Antibody Fv substitutions against a Flavobacteriaceae ATPase domain

The target is a histidine kinase/HSP90-like ATPase domain-containing protein from Flavobacteriaceae.

Target sequence: MAEINKEKQIELYRILQELMVNMRKHSEASLVAITFQNIKNQYTINYSDNGLGLNLETLTFKNGLANVETRIKSINGTITFDSALNNGFKAFISFKN

Starting Fv, with heavy (HC) and light (LC) chains each numbered sequentially: VH: QVQLQESGPGLVKPSETLSLTCTVSGFPIRYQIHHWVRQAPGKGLEWLGVIHTDGDTDYNTPFTSRLTISVDTSKNQFSLKLSSVTAADTAVYYCARQQEMYLSHWGQGTLVTVSS VL: EIVLTQSPDFQSVTPKEKVTITCRASQSVDTNLHWYQQKPDQSPKLLIKHVSESVSGIPSRFSGSGSGTDFTLTINSLEAEDAATYYCQQQDDGIVTFGQGTKLEIK

Here is the predicted structure of the unmutated complex.
């Protein structure tokens, strides 16, 4: 975390905050796991929860993630999503410092 | 369940463009990262390139001048075009879906032969 | 570019024995190293992820170890169906590299 520049730290905090808010609204998870890694200046963040999973094609989900995707672009990162019925919601973030 | 299926012509003439499509079912492709990988007969796996969720691409260095990967999210498909092919481009072509940093799902592969 | 070098290229093996396959990276990949199995005329299949993490549906005789630059895939008590080619893989900044492959044949 101290190795990430200040502007990216602020955006990353807001990305995680918005992701958590979106997941509370849509997943009903009781447990959330977030894992951080730094491999050769490539930072990765793995979000996983134990919620109900979501249909990623609904308009409500798409609108709820728009802010997250916009912030990810501002740090030149990528975000992917995975979900299955009753198998929780997963997000994987990757970016360079 | 996520499934990937390659499709396209099995025979391509030298100097022409090899064109393949991967159809993904069971998951919207806009939320995932996808790759093309090939394998010449009797040889190892050769990574060709990747298309990211924002449409950005990265290509293996030998292919940067000949390779184009594109996506059509309305059809849940992504595609490969390899121009100016020679016999050296004869291979089984695979599409694959990335999860985290590994390739979790692969198509069955389709053989493309470059011959006159 | 990160180069992955596997050893051996080929090995003739006896059922029930322990088999090890190595993968060496030209620079550290930490734990971002994954293994695939490719049986004849089939697509590659994910076998081990993140060096040592199990994958659903993969027999427990397959295990992985290592870190940094040196990695090992182990098959405890080899079975005939394990005749295949094995690949290691890493990804760095969107760029994927595979090892050259290790082919196992049953004697």
């Amino acid at each position: 975390m101290a190795e990430i520049n200040k502007e990216k730290q602020i955006e990353l905090y807001r990305i995680l905050q918005e992701l958590m808010v979106n997941m509370r609204k849509h997943s009903e998870a009781s447990l959330v796991a977030i894992t951080f890694q730094n491999i050769k200046n490539q930072y990765t963040i793995n979000y996983s929860d134990n919620g109900l999973g979501l249909n990623l094609e609904t308009l409500t989900f798409k609108n709820g993630l728009a802010n997250v995707e916009t912030r990810i672009k501002s740090i030149n990162g990528t975000i992917t999503f995975d979900s299955a019925l009753n198998n929780g919601f997963k997000a994987f973030i990757s970016f360079k410092n | 369940q996520v499934q990937l299926q390659e499709s396209g012509p099995g025979l391509v003439k030298p100097s022409e463009t090899l064109s393949l499509t991967c159809t993904v079912s069971g998951f919207p492709i806009r939320y995932q990262i996808h790759h093309w990988v090939r394998q010449a007969p009797g040889k190892g796996l050769e990574w060709l390139g990747v298309i990211h969720t924002d449409g950005d691409t990265d290509y293996n260095t030998p292919f940067t001048s000949r390779l184009t990967i594109s996506v059509d999210t309305s059809k849940n498909q992504f595609s490969l075009k390899l121009s100016s092919v020679t016999a050296a481009d004869t291979a089984v072509y695979y599409c694959a879906r990335q999860q985290e940093m590994y390739l979790s799902h692969w198509g069955q592969g389709t053989l493309v032969t470059v011959s006159s | 570019e990160i180069v992955l070098t596997q050893s051996p290229d080929f090995q003739s093996v006896t059922p029930k024995e322990k088999v090890t396959i190595t993968c060496r990276a030209s620079q550290s990949v930490d734990t971002n190293l994954h293994w695939y199995q490719q049986k004849p005329d089939q697509s590659p299949k994910l076998l081990i992820k993140h060096v040592s993490e199990s994958v659903s549906g993969i027999p427990s005789r397959f295990s992985g170890s290592g870190s940094g630059t040196d990695f090992t895939l182990t098959i405890n008590s080899l079975e005939a169906e394990d005749a295949a080619t094995y690949y290691c893989q890493q990804q760095d900044d969107g760029i994927v590299t595979f090892g050259q492959g290790t082919k196992l044949e049953i004697k």

All structures here, and all verdicts on whether binding rises, falls or holds, are computed rather than measured.

1. What happens when the starting design takes HC Phe27Trp, Arg30His, Tyr31Ile and Asp54Trp? Result: Predicted affinity decreases sharply. In the starting CDR-H1, HC Phe27 and Tyr31 both lie against target Leu56 and Phe81, HC Tyr31 hydrogen-bonds to the backbone of each, and HC Arg30 forms a salt bridge with target Glu69. HC Asp54 only grazes target Lys73. The variant cannot be placed reliably on the target, so its contacts are unknown. Losing the tyrosine ring and the arginine charge may be costly, but no single substitution can be blamed.

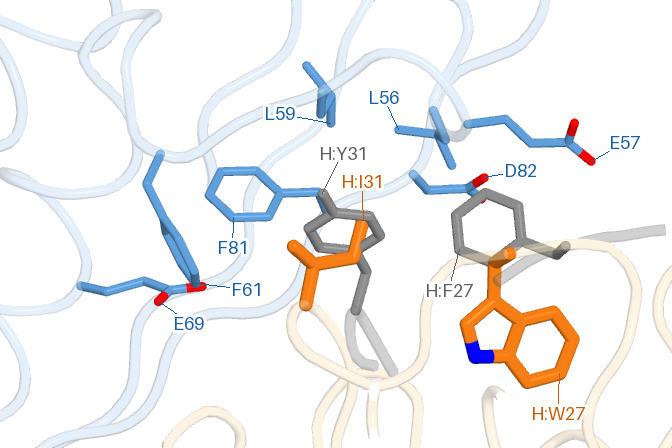
HC Tyr31Ile and Phe27Trp near target Leu56, Phe81 and Asp82, with old side chains gray, new ones orange and target residues blue. The close-ups each come from a single predicted structure, whose polar contacts are dashed; some don't hold up in repeat predictions, and the text doesn't count them.

2. How does the starting design respond to HC Phe27Lys, Tyr31Phe, Ile33Gln and Met101Leu? Result: Predicted affinity decreases, and the set is dropped. Originally, HC Ile33 touches target Thr80 and HC Met101 touches target Phe92, both on target strands. No dependable model of the new complex emerges. Plausibly, lysine at HC 27 is a poor partner for nonpolar target Leu56 and Phe81, while phenylalanine at HC 31 lacks the hydroxyl that bonds to the target backbone.

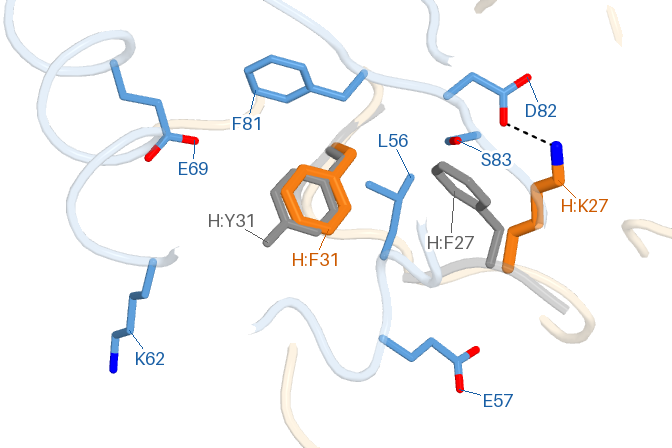
HC Tyr31Phe and Phe27Lys near target Leu56, Phe81 and Asp82.

3. What about HC Phe27Ile and Asp54Glu with LC Gln27Arg and Asp30Pro? Result: There is a large decrease in predicted affinity, so the start remains the best design so far. Besides removing the ring at HC 27, this set alters CDR-L1, where LC Gln27 hydrogen-bonds to target Lys40 and LC Asp30 rests on target Ile39. Arginine might repel that lysine and proline might distort the loop, but the binding mode is too uncertain to tell.

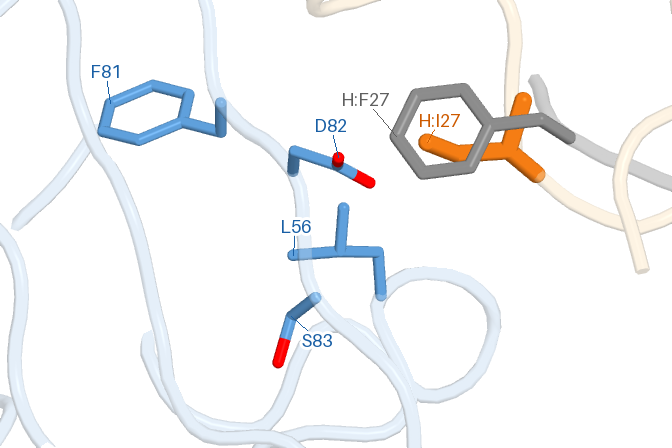
HC Phe27Ile beside target Leu56, Phe81, Asp82 and Ser83.

4. What does HC Met101Phe do alone? Result: Predicted affinity increases, and this becomes the best design so far. From CDR-H3, methionine reaches only target Phe92, whereas phenylalanine also covers target Gln42, Thr44 and Ser94. A broad, rigid ring probably fits this strand surface better than a slender, flexible chain. The gain comes even though LC Gln27 loses its hydrogen bond to target Lys40.

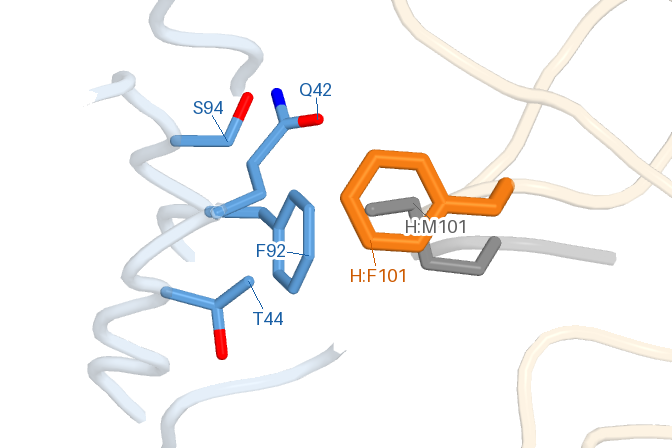
HC Met101Phe with target Gln42, Thr44, Phe92 and Ser94.

5. With HC Phe101 carried forward, what follows from HC Ile33Pro? Result: Predicted affinity decreases greatly, and isoleucine stays. Proline still touches target Thr80, but HC Phe27 loses its packing against target Phe81, as does LC Asp93 against target Lys96. Proline restricts the backbone and has no amide hydrogen, so it may reshape CDR-H1 and shift how the antibody sits.

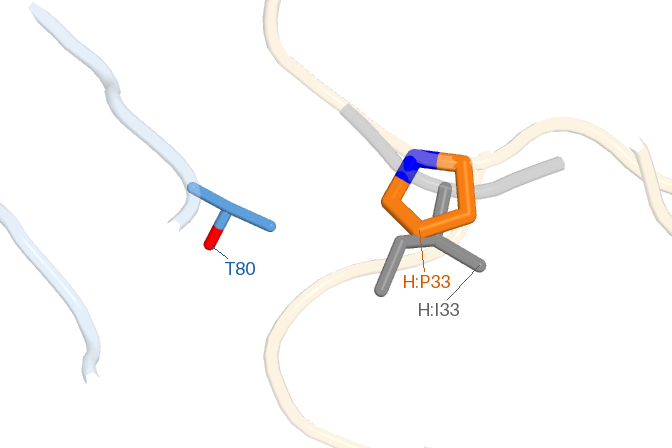
HC Ile33Pro beside target Thr80.

6. Where do HC Arg30Ser, Asp56Glu and Phe101Tyr lead, together with LC Asp93Asn? Result: They bring a steep decrease in predicted affinity and are discarded. HC Arg30 and LC Asp93 give up the charges that pair with target Glu69 and Lys96, respectively, and the HC 101 ring gains a hydroxyl. HC Asp56 has no lasting contact to lose. The missing charges are a reasonable suspect, though there is no trustworthy structure to confirm it.

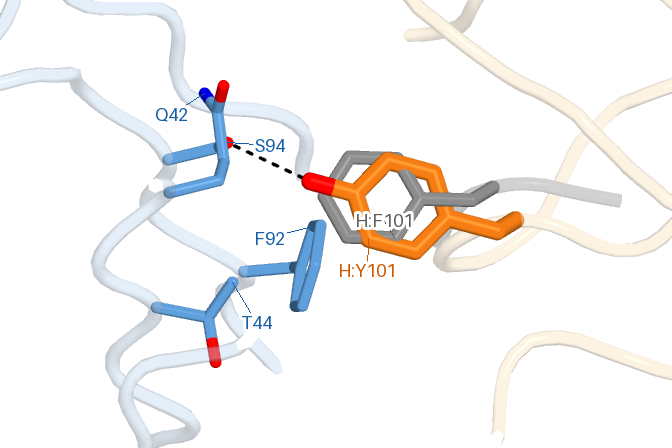
HC Phe101Tyr with target Gln42, Thr44, Phe92 and Ser94.

7. How do HC Pro28Asn, Asp56Trp and Glu100Val fare with LC Asp93Tyr? Result: Predicted affinity decreases markedly, leaving design 4 in place. There, HC Pro28 meets target Glu57, HC Glu100 hydrogen-bonds to target Asn46 while lying against target Phe92, and LC Asp93 pairs with target Lys96. Valine cannot supply that hydrogen bond, nor tyrosine that salt bridge. Either loss could matter, but the variant's position on the target is unresolved.

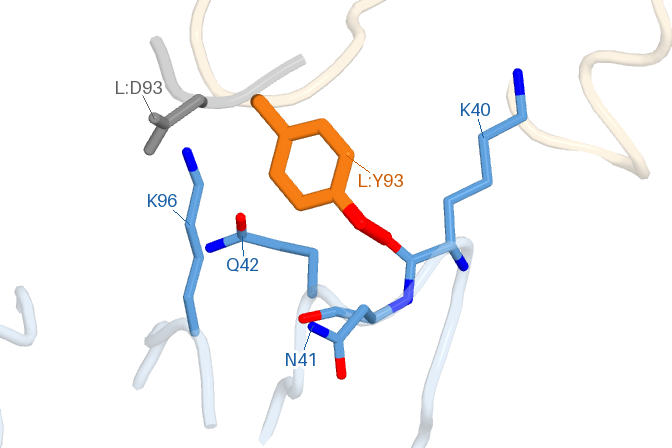
LC Asp93Tyr near target Lys40, Asn41, Gln42 and Lys96.

8. What is the effect of HC Arg97Asn in CDR-H3? Result: Predicted affinity is essentially unchanged, and arginine is retained. Its salt bridge with target Asp82 disappears, and the shorter asparagine makes no consistent contact. HC Tyr31 also loses its hydrogen bond to target Leu56 and its contact with target Phe61, and LC Asp93 no longer packs against target Lys96. HC Gln32, however, gains a hydrogen bond to target Asp82, which may partly compensate.

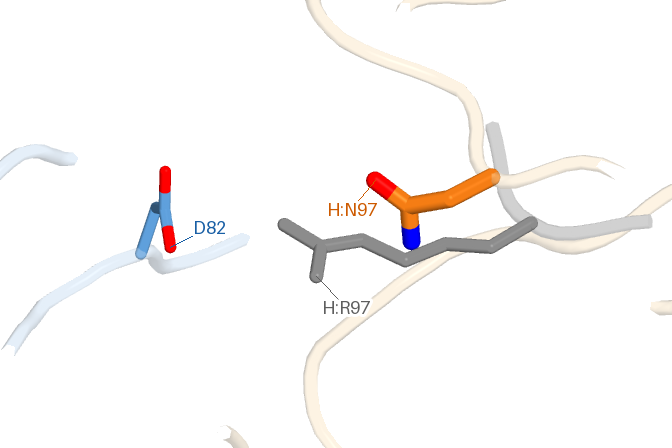
HC Arg97Asn beside target Asp82.

9. What comes of HC Ile33His, His52Lys and Thr53Val plus LC Gln91Tyr? Result: Predicted affinity increases, and all four are carried forward in the best design so far. HC His33 keeps isoleucine's contact with target Thr80 and extends to target Thr78. In CDR-H2, HC Val53 settles against target Thr80, which threonine only brushes. Neither HC 52 nor LC 91 steadily touches the target, before or after. Closer coverage of these strand threonines, whose methyl groups offer nonpolar surface, may explain the gain, but the credit belongs to the set.

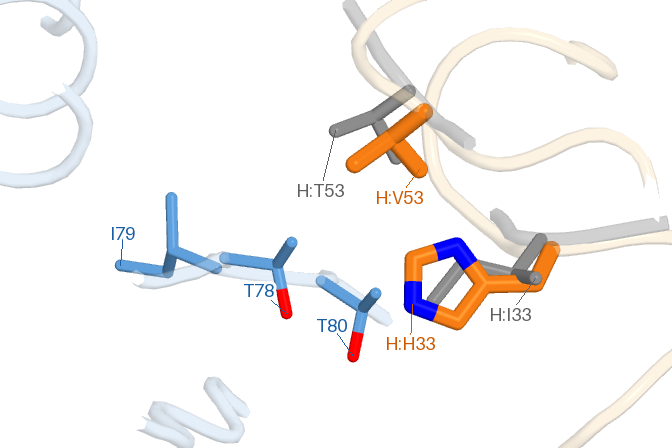
HC Ile33His and Thr53Val with target Thr78, Ile79 and Thr80.

10. What if HC Tyr31Ser and Val53Asp arrive with LC Ser28Asp and Asp30Glu? Result: A large decrease in predicted affinity rules them out. Beforehand, HC Tyr31 nestles among target Leu56, Phe61 and Phe81, while LC Ser28 and Asp30 hydrogen-bond with target Lys40. The new contacts cannot be modelled with confidence. Serine is probably too small to cover the hydrophobic patch, and aspartate at HC 53 would put a charge where valine meets target Thr80.

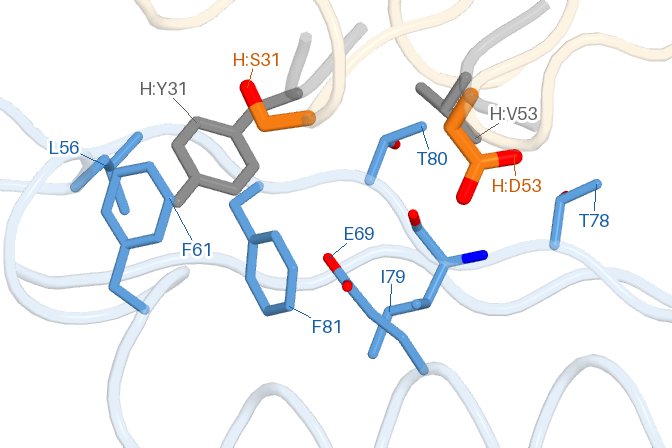
HC Tyr31Ser and Val53Asp near target Leu56, Phe61, Thr80 and Phe81.

11. How does the interface take HC Phe27Met and Arg97Lys with LC Asn32Leu and Asp93Glu? Result: Predicted affinity holds about level, and design 9 stands. HC Met27 keeps the contacts with target Leu56 and Asp82 and adds target Ser83. HC Lys97 preserves the salt bridge to target Asp82, LC Leu32 still touches target Ile39, and LC Glu93 forms a salt bridge with target Lys96 where the aspartate in design 9 only packs. Elsewhere, HC Tyr31 loses its hydrogen bond to target Leu56, and packing lapses between HC Phe101 and target Ser94 and between LC Asp92 and target Lys40. Gains and losses appear to balance.

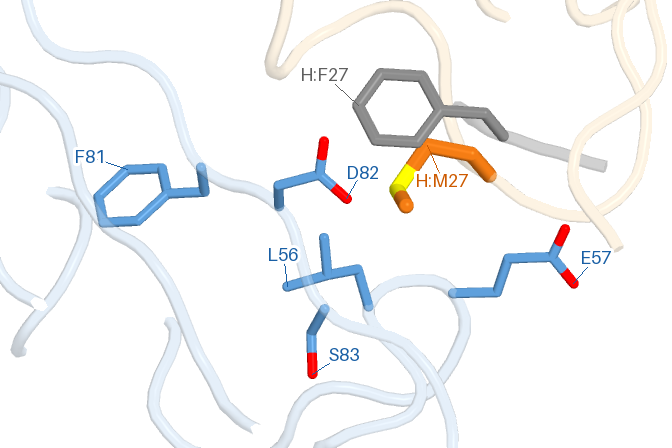
HC Phe27Met near target Leu56, Asp82 and Ser83.

12. What does LC Gly94Asn do in CDR-L3? Result: Predicted affinity hardly moves, and glycine stays. Neither residue maintains contact with the target, which probably explains why the added side chain is tolerated without benefit.

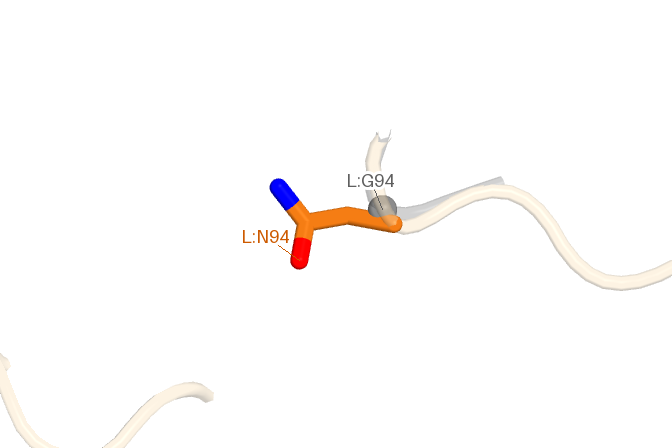
LC Gly94Asn, with no target residue near enough to draw.

13. And HC Val53Gln and Glu100Leu with LC Thr31Ser and Asp92Glu? Result: Predicted affinity decreases strongly, and none is kept. In design 9, LC Asp92 forms a salt bridge with target Lys40, while LC Thr31 only skims target Ile39. Glutamate keeps the charge at LC 92 but changes its reach, leucine at HC 100 cannot hydrogen-bond to target Asn46, and glutamine at HC 53 may fit poorly against target Thr80. Without a credible model of the complex, these remain possibilities.

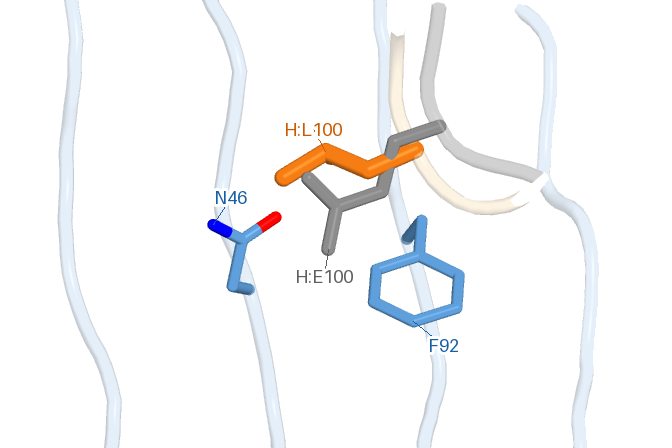
HC Glu100Leu with target Asn46 and Phe92.

14. How does HC Val53Pro fare by itself? Result: It decreases predicted affinity, so valine remains. Valine sits against target Thr80, whereas proline scarcely reaches target Ile79 and Thr80. This isolated change suggests that the packing matters, although proline may also alter the CDR-H2 backbone.

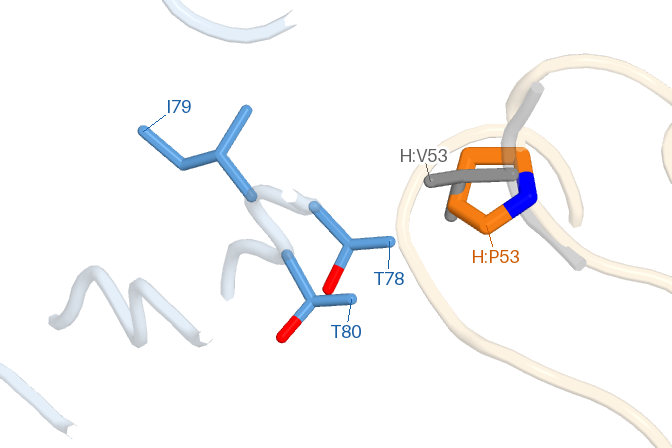
HC Val53Pro with target Thr78, Ile79 and Thr80.

15. What happens with LC Ser28Tyr? Result: Predicted affinity stays much the same, and the substitution is not adopted. This position hydrogen-bonds to target Lys40 through its own backbone, and tyrosine does likewise, which may be why the side chain matters little. HC Phe101 loses contact with target Ser94 at no evident cost.

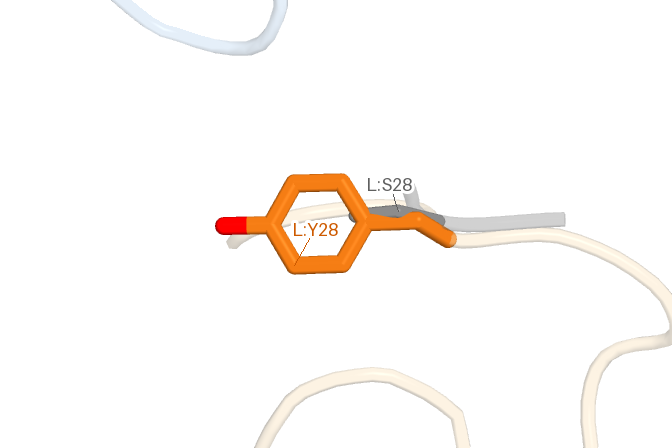
LC Ser28Tyr, with no target residue close enough to show.

The best design overall is design 9, carrying HC Ile33His, His52Lys, Thr53Val and Met101Phe with LC Gln91Tyr. Its predicted affinity is far above that of the start, and its interface is modelled with moderate confidence.

Final sequence: VH: QVQLQESGPGLVKPSETLSLTCTVSGFPIRYQHHHWVRQAPGKGLEWLGVIKVDGDTDYNTPFTSRLTISVDTSKNQFSLKLSSVTAADTAVYYCARQQEFYLSHWGQGTLVTVSS VL: EIVLTQSPDFQSVTPKEKVTITCRASQSVDTNLHWYQQKPDQSPKLLIKHVSESVSGIPSRFSGSGSGTDFTLTINSLEAEDAATYYCQQYDDGIVTFGQGTKLEIK

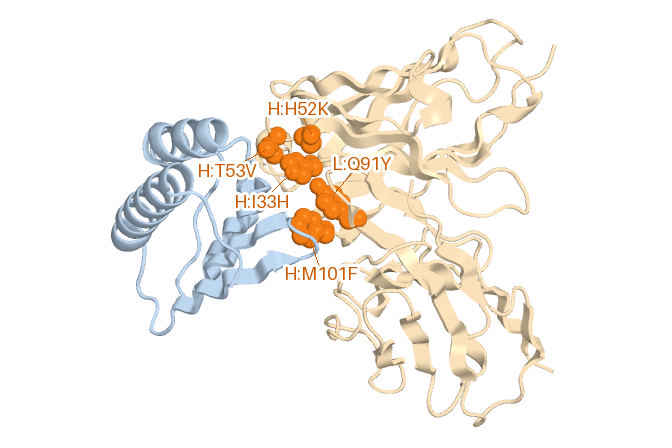
The whole final complex, with the target pale blue, the binder pale orange and side chains that differ from the start as orange spheres.

What, then, does this target want from a binder? The predictions favor close packing on its strands. The clearest case is phenylalanine at HC 101, over target Gln42, Thr44, Phe92 and Ser94. Histidine at HC 33 and valine at HC 53 together cover target Thr78 and Thr80, and are favored as a set with HC Lys52 and LC Tyr91.

Every design that holds or improves predicted affinity also keeps HC Tyr31 at the patch around target Leu56 and Phe81, with phenylalanine or methionine at HC 27. Each retains HC Arg30 for target Glu69, HC Glu100 for target Asn46, and acidic residues at LC 92 and 93 near target Lys40 and Lys96, although none of these positions is tested alone. The salt bridge from HC 97 appears dispensable, and LC 28 and 94 tolerate the larger side chains tried. The predictions argue against proline at HC 33 or 53, and against combinations that strip the aromatic rings from CDR-H1 or remove several charged partners at once.